User: What surface of the target does this nanobody cover? The target is GTP cyclohydrolase from Secundilactobacillus kimchicus.

Target sequence: MVNSLPGEMIDQVWFIIDNDLQGVFPLAKTLTFKLVNDNNRVRYNYYENESLVASFDTPFPYSSEIPEDVWAYDDGESQLILLPAESMQ

Starting nanobody: QVQLQESGGGLVQAGGSLRLSCAASGHTSSILVVGWFRQAPGKEREFVGAIYTASDYTSYADSVKDRFTISRDNAKNTVYLEMNNLKPEDTAVYYCAANEVVRFGPDPERYYDYWGQGTQVTVSS

This is the structural model for those sequences.
């Protein structure tokens, strides 16, 4: 069962992209994150070509209902957050 | 399986300059970040600055911004810390550190798995 991602966790994805990744990595249009449990807090893991290249600690409480896979798409005109595990309902 | 060795420390007059080197050996191609830290006697180790190997982007602690510059020589697997306009409060053991994943959070010291032995910098007034 897939749950939606809370708005503050969505905002954190864009914050990470704009403040932590920009300039550090050459960013593709689609960026792949995994949200994992780190000591009962959410950690964002950023991947390039299936390799973990960056991680971000947060104070967000972890819940097993948080979708693990989060994709950020930005082509300069549209910005989307995609939850691949969340199917059409 | 990454080894780091700092060099270039020494005694310098206030207002002077010094360049530290961090030579890396082993699986150096996997390194994504090299950071500099320092520890003054009786104080906690603090972040100084970092260079990111994917882009050569650099970042610095506020206390050293505009005085310190980090650069990299890929051919020699060496990262440099150029310190200018040195002050007595810059006196510390300086460490380089590296990691194979770039980690962000409140405790930068915890985000580096590989550490050098340190080199002493002493700034006299």

Advisor: It covers a target strand from Leu52 to Asp57, a loop carrying Gly23, Val24 and Phe25, and Asp20 on a helix. In the binder's CDR3, Val102 and Phe104 pair with that strand through backbone hydrogen bonds, while CDR2 rests on the loop. Numbering is sequential along each chain, not an antibody scheme. The structures and the changes in binding are all computed predictions, not laboratory measurements.

User: What does L32R/V102Y/D113K do?

Advisor: It scores far below the starting design, which remains the reference. Originally, binder Leu32 touches target Val53, binder Val102 sits against target Phe25 and Ala54, and binder Asp113 has no stable contact. The variant has no reliable placement. Charge and bulk may suit these nonpolar spots poorly.

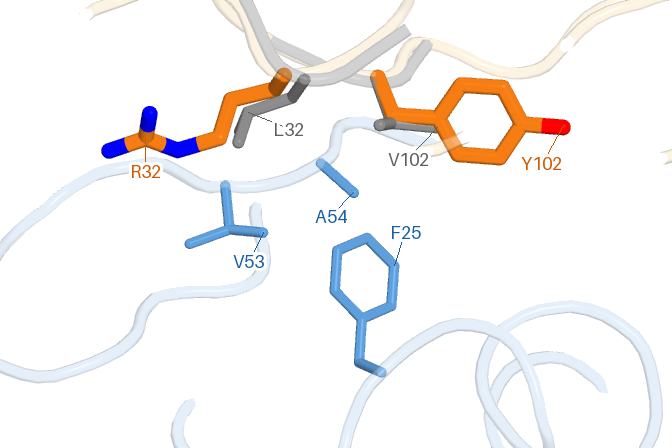
V102Y and L32R near target Phe25, Val53 and Ala54, with old side chains gray, new ones orange and target residues blue. Here and below, any dashes link polar atoms that lie close in one sampled model; the text goes by what most predictions agree on, which may be fewer bonds.

User: How does A54G/R103P fare?

Advisor: It ranks lower than the reference. Glycine removes the methyl group that binder Ala54 rests on target Phe25, and neighbouring binder Ser55 loses its hydrogen bond to target Gly23. Binder position 103 only grazes target Ser55 either way. A looser CDR2 may be the cost, even though binder Phe104 gains contact with target Ala54.

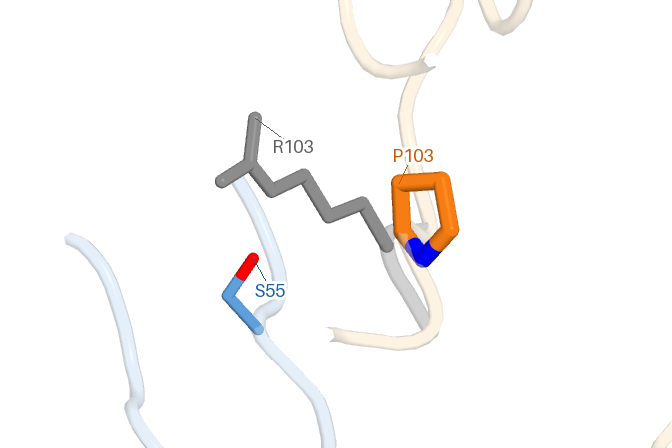
R103P beside target Ser55.

User: And A54G/D56G/R103V?

Advisor: This is predicted to be strongly deleterious, and no dependable complex emerges. Of the three original binder residues, only Ala54 makes a firm contact. Two new glycines could leave CDR2 too flexible, though their effect cannot be separated from the valine's.

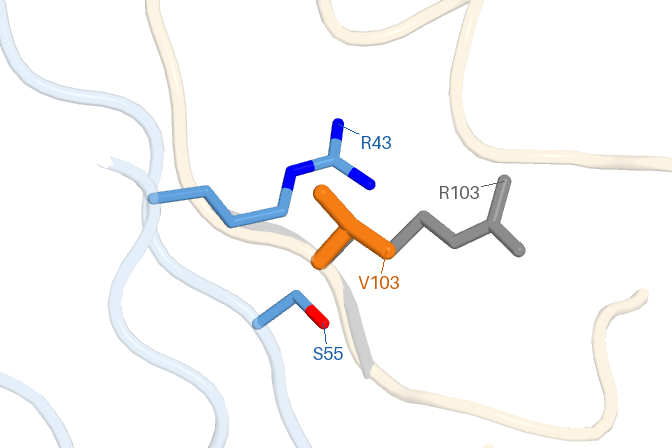
R103V with target Arg43 and Ser55.

User: What about S55F/V102L/F104W?

Advisor: The variant scores far below the reference and cannot be placed with confidence. Phenylalanine removes the hydroxyl of binder Ser55, a residue that hydrogen-bonds to the backbone of target Gly23 and Val24. All three replacements enlarge side chains already against the target, so crowding is plausible.

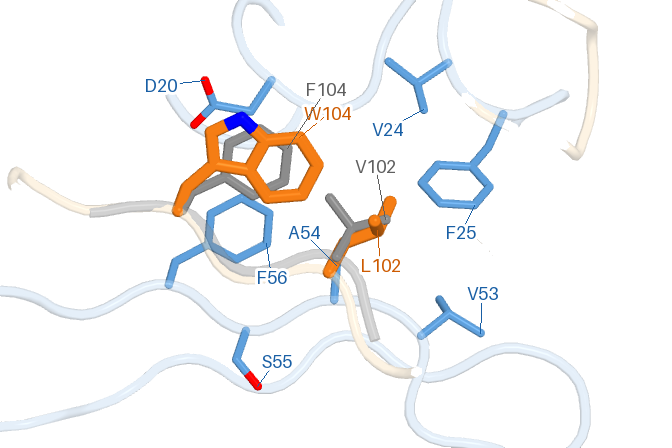
F104W and V102L among target Asp20, Phe25, Ala54 and Phe56.

User: What happens with A54F/V101F/R103S?

Advisor: It ranks much lower, with an uncertain binding position. In the reference, binder Ala54 meets target Phe25, and binder Val101 lies along target Leu52, Val53 and Ala54. These surfaces are nonpolar, but they may lack room for added aromatic rings.

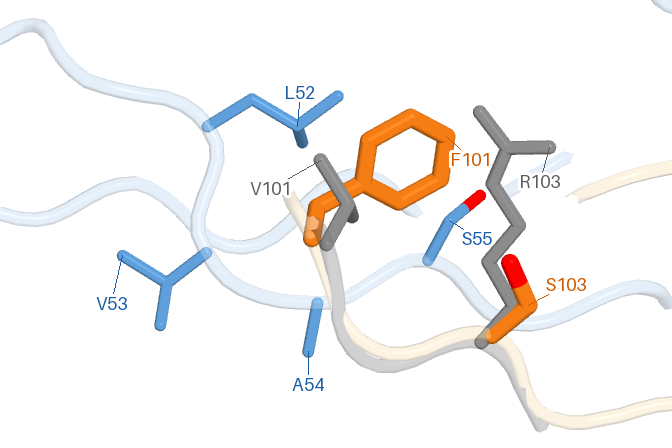
V101F and R103S along target Leu52 to Ser55.

User: How does S55T/F104Y compare?

Advisor: It scores above the starting design and becomes the reference. Binder Thr55 keeps the hydrogen bonds to the target loop and, with its extra methyl, extends its packing from Val24 to Gly23 and Phe25. Binder Tyr104 still lies against target Asp20 and Phe56, and adds a hydrogen bond to the Asp20 backbone. Either replacement could supply the gain, which comes despite a lost salt bridge between binder Arg110 and target Asp57.

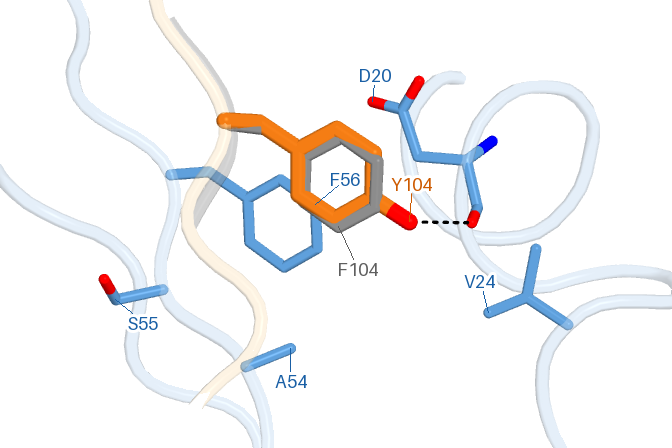
F104Y with target Asp20, Val24 and Phe56.

User: What does T55S/Y57K/Y104F give?

Advisor: It ranks lower than the reference. Both previous replacements are undone, along with their added contacts. Binder Lys57 hydrogen-bonds to the backbone of target Gln22 but lacks the tyrosine's contact with target Val24, so thinner coverage of the loop may contribute.

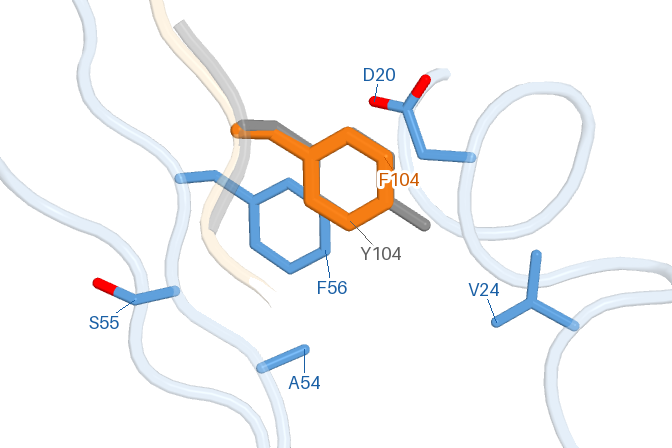
Y104F near target Asp20, Val24 and Phe56.

User: And V101I/R103Q/Y104D?

Advisor: That combination is predicted to be strongly deleterious and yields no trustworthy pose. Aspartate at binder position 104 removes the ring lying on target Phe56 and would bring negative charge near target Asp20. That makes it a likely cause, though not an isolated one.

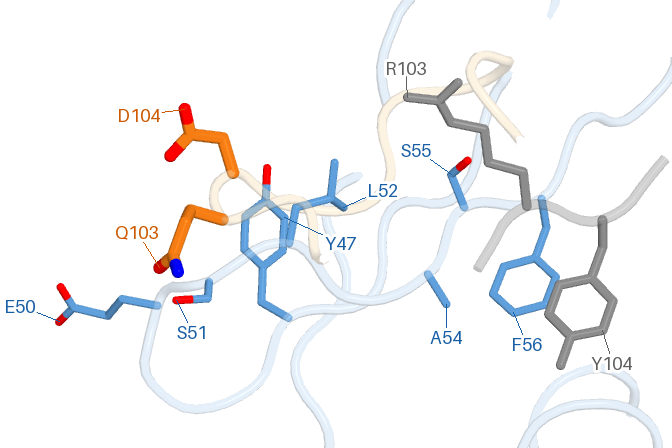
Overlay of Y104D and R103Q with target Tyr47, Leu52, Ser55 and Phe56.

User: What about V101I/Y104H/Y111T?

Advisor: This variant ranks higher and is carried forward as the reference. Binder Ile101 touches target Leu52 and Val53, where valine touches Leu52 and Ala54. Binder His104 gives up the tyrosine's hydrogen bond but preserves the strand pairing and the packing against target Asp20 and Phe56. Shortening binder Tyr111 to threonine loses a hydrogen bond to target Asp57. Isoleucine may fit the strand better, but the contacts do not clearly explain the gain.

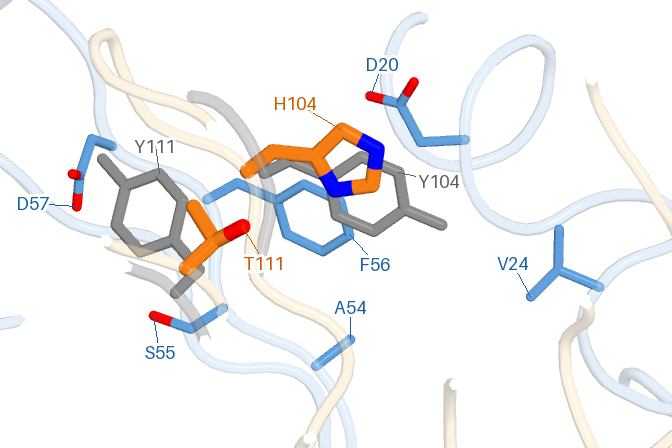
Y104H and Y111T with target Asp20, Phe56 and Asp57.

User: How does V102K/H104R/P106D do?

Advisor: It scores far below the reference, and its placement is unresolved. Three charged residues enter CDR3. Lysine seems especially ill suited, since binder Val102 occupies a nonpolar site at target Phe25 and Ala54, whereas binder Pro106 only brushes target Asp57.

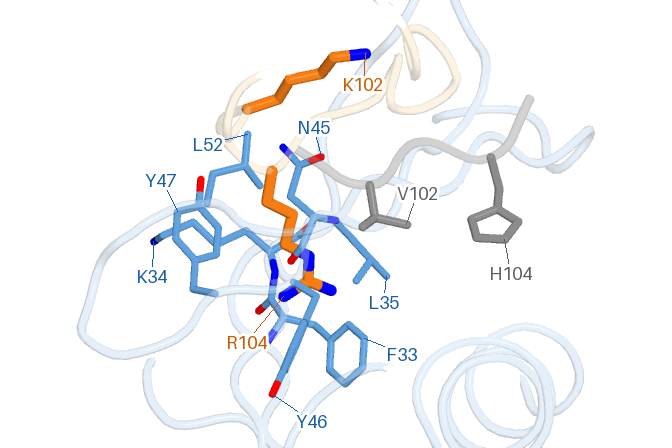
Overlay of H104R and V102K with target Phe33, Tyr46, Tyr47 and Leu52.

User: And V102R/P106H?

Advisor: It ranks much lower, and the nanobody sits differently. Binder Arg102 leaves the strand pairing and hydrogen-bonds to target Ser78, while binder His106 meets target Gln79. This again suggests that the site at target Phe25 disfavors a long, charged side chain, although losing the proline may also matter.

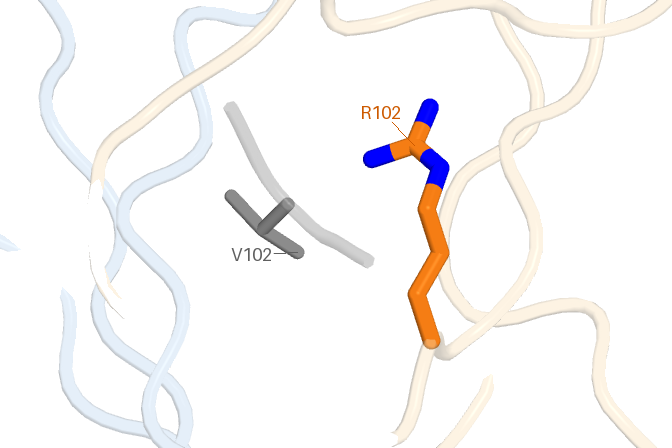
V102R in an overlay of the two binders.

User: What comes of T55S/I101V/H104F?

Advisor: Together these are predicted to be strongly deleterious. Binder Ser55 loses threonine's packing against target Gly23 and Phe25, and binder Tyr57 also slips off Gly23. Binder Val101 trades target Val53 for Ala54, while binder Phe104 keeps the histidine's partners. This is the starting design plus Y111T, so that replacement alone seems insufficient to explain the reference's advantage.

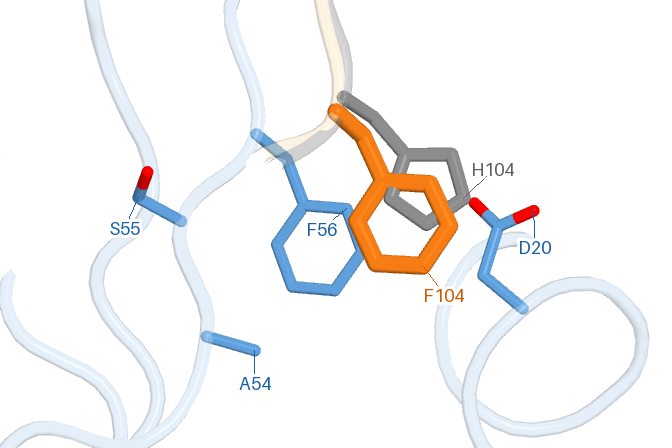
H104F beside target Asp20, Ala54, Ser55 and Phe56.

User: What about Y52L/A54K/I101V?

Advisor: The variant scores far below the reference and adopts another pose. Binder Leu52 now meets target Thr30 and Trp71, binder Val101 meets target Tyr73, and binder Lys54 finds no lasting partner. Losing the tyrosine and alanine that rest on target Val24 and Phe25 may release CDR2 from the loop.

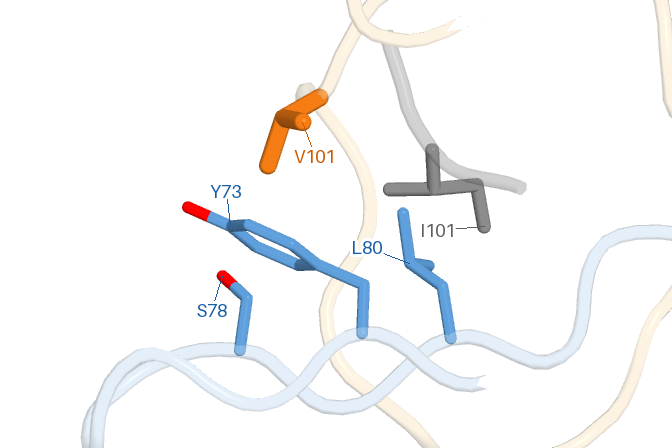
Overlay of I101V with target Tyr73, Ser78 and Leu80.

User: How does V102I/G105L fare?

Advisor: It ranks much lower. Binder Ile102 retains valine's contacts, and binder Leu105, like glycine, only skims target Asp57. Binder His104 gains a hydrogen bond to target Asp20 but loses its backbone pairing with Asp57. Glycine may permit a backbone shape that completes the pairing, though extra bulk at binder position 102 could also hurt.

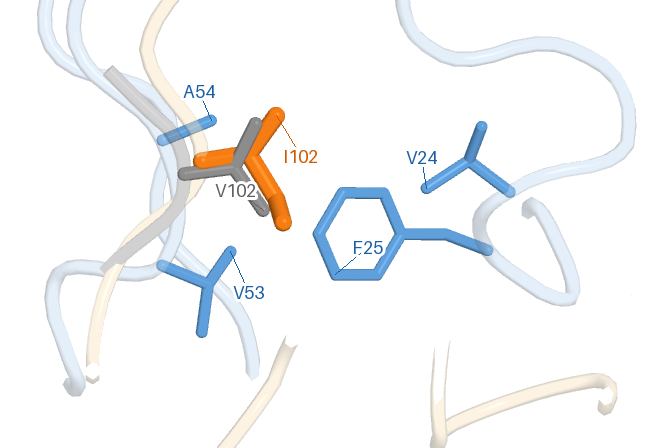
V102I among target Val24, Phe25, Val53 and Ala54.

User: And Y52V/V102L/H104R?

Advisor: This set is predicted to be strongly deleterious. Binder Leu102 keeps valine's contacts, binder Arg104 forms a salt bridge with target Asp20, and binder Leu32 reaches target Phe25. CDR2, however, loosens: Val52 hardly reaches target Val24, Thr55 loses its hydrogen bond to target Gly23 and its contact with Phe25, and binder Tyr57 leaves Gly23. Those losses may outweigh the additions.

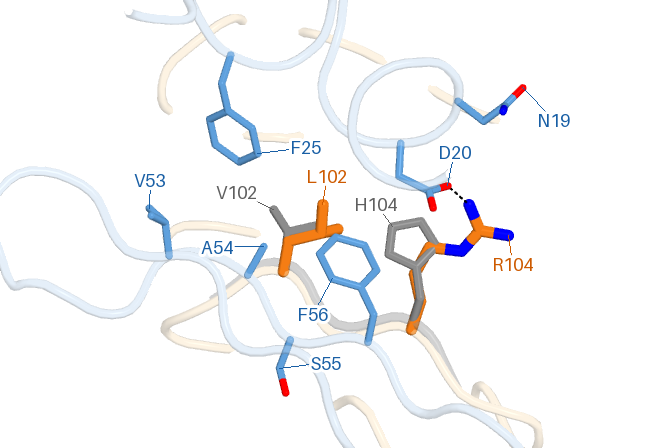
V102L and H104R with target Asp20, Phe25, Ala54 and Phe56.

User: What does H104R/G105H do?

Advisor: It scores far below the reference. Binder Arg104 again forms the salt bridge with target Asp20 and keeps the strand pairing, while binder His105 scarcely meets target Asp57. The contacts do not explain the drop. Losing the ring at 104 or the glycine at 105 could be responsible.

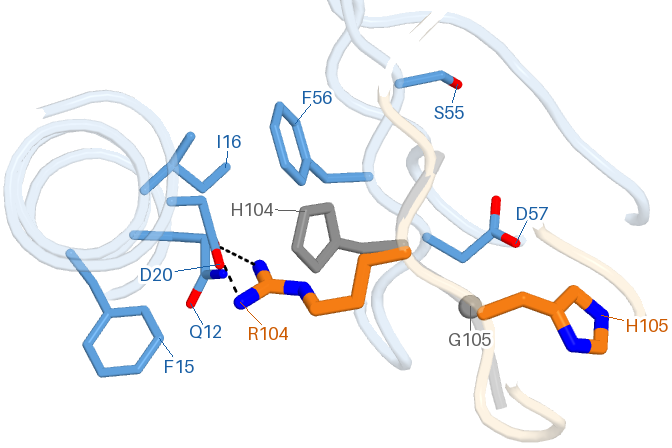
H104R and G105H near target Phe15, Asp20, Phe56 and Asp57.

User: What about L32F/T55D/Y57F?

Advisor: It ranks much lower, with no convincing placement. Binder Thr55 hydrogen-bonds to the backbone of target Gly23 and Val24, and aspartate would put a charge there with no hydroxyl to donate. The larger side chain at binder position 32, by target Val53, or the missing hydroxyl at binder position 57 may contribute.

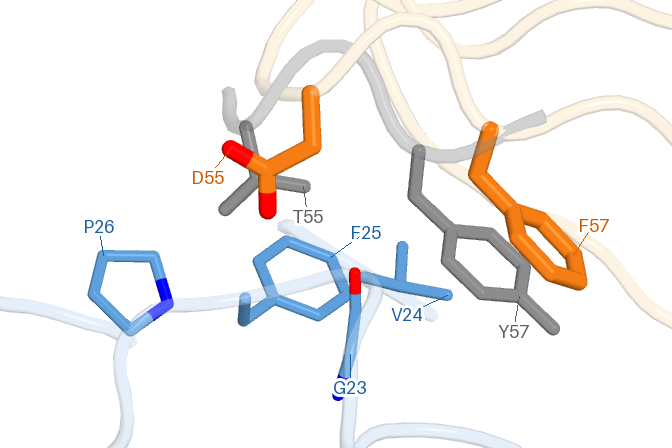
T55D and Y57F along target Gly23 to Pro26.

User: Which design is best overall?

Advisor: The one carrying S55T/V101I/F104H/Y111T, which scores far above the start and has a confidently predicted interface.

Its sequence: QVQLQESGGGLVQAGGSLRLSCAASGHTSSILVVGWFRQAPGKEREFVGAIYTATDYTSYADSVKDRFTISRDNAKNTVYLEMNNLKPEDTAVYYCAANEIVRHGPDPERTYDYWGQGTQVTVSS

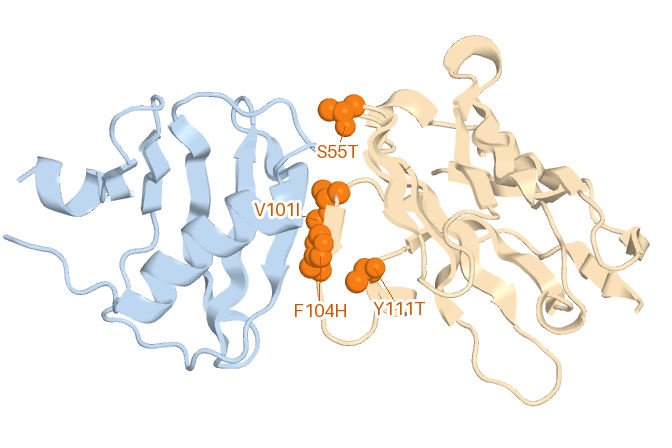
The whole final complex, with the target pale blue, the binder pale orange and side chains that differ from the start as orange spheres.

User: What does this target want from a binder?

Advisor: The predictions favor a CDR3 that pairs its backbone with the target strand through binder positions 102 and 104. They favor a compact valine at 102 against target Phe25 and Ala54, a single ring such as histidine or tyrosine at 104 against target Asp20 and Phe56, and a branched aliphatic residue such as isoleucine at 101. In CDR2, they favor a small Ala54, a Thr55 that both hydrogen-bonds and packs, and Tyr52 and Tyr57 over target Val24. Binder Leu32 adds a nonpolar contact with target Val53.

Variants that bring charge or bulk to binder positions 54 or 102, put aspartate or phenylalanine at 55, place aspartate or arginine at 104, or replace Gly105 all rank much lower, even when a new salt bridge forms. Each of those replacements comes with others, so these are patterns to avoid rather than effects established for single residues.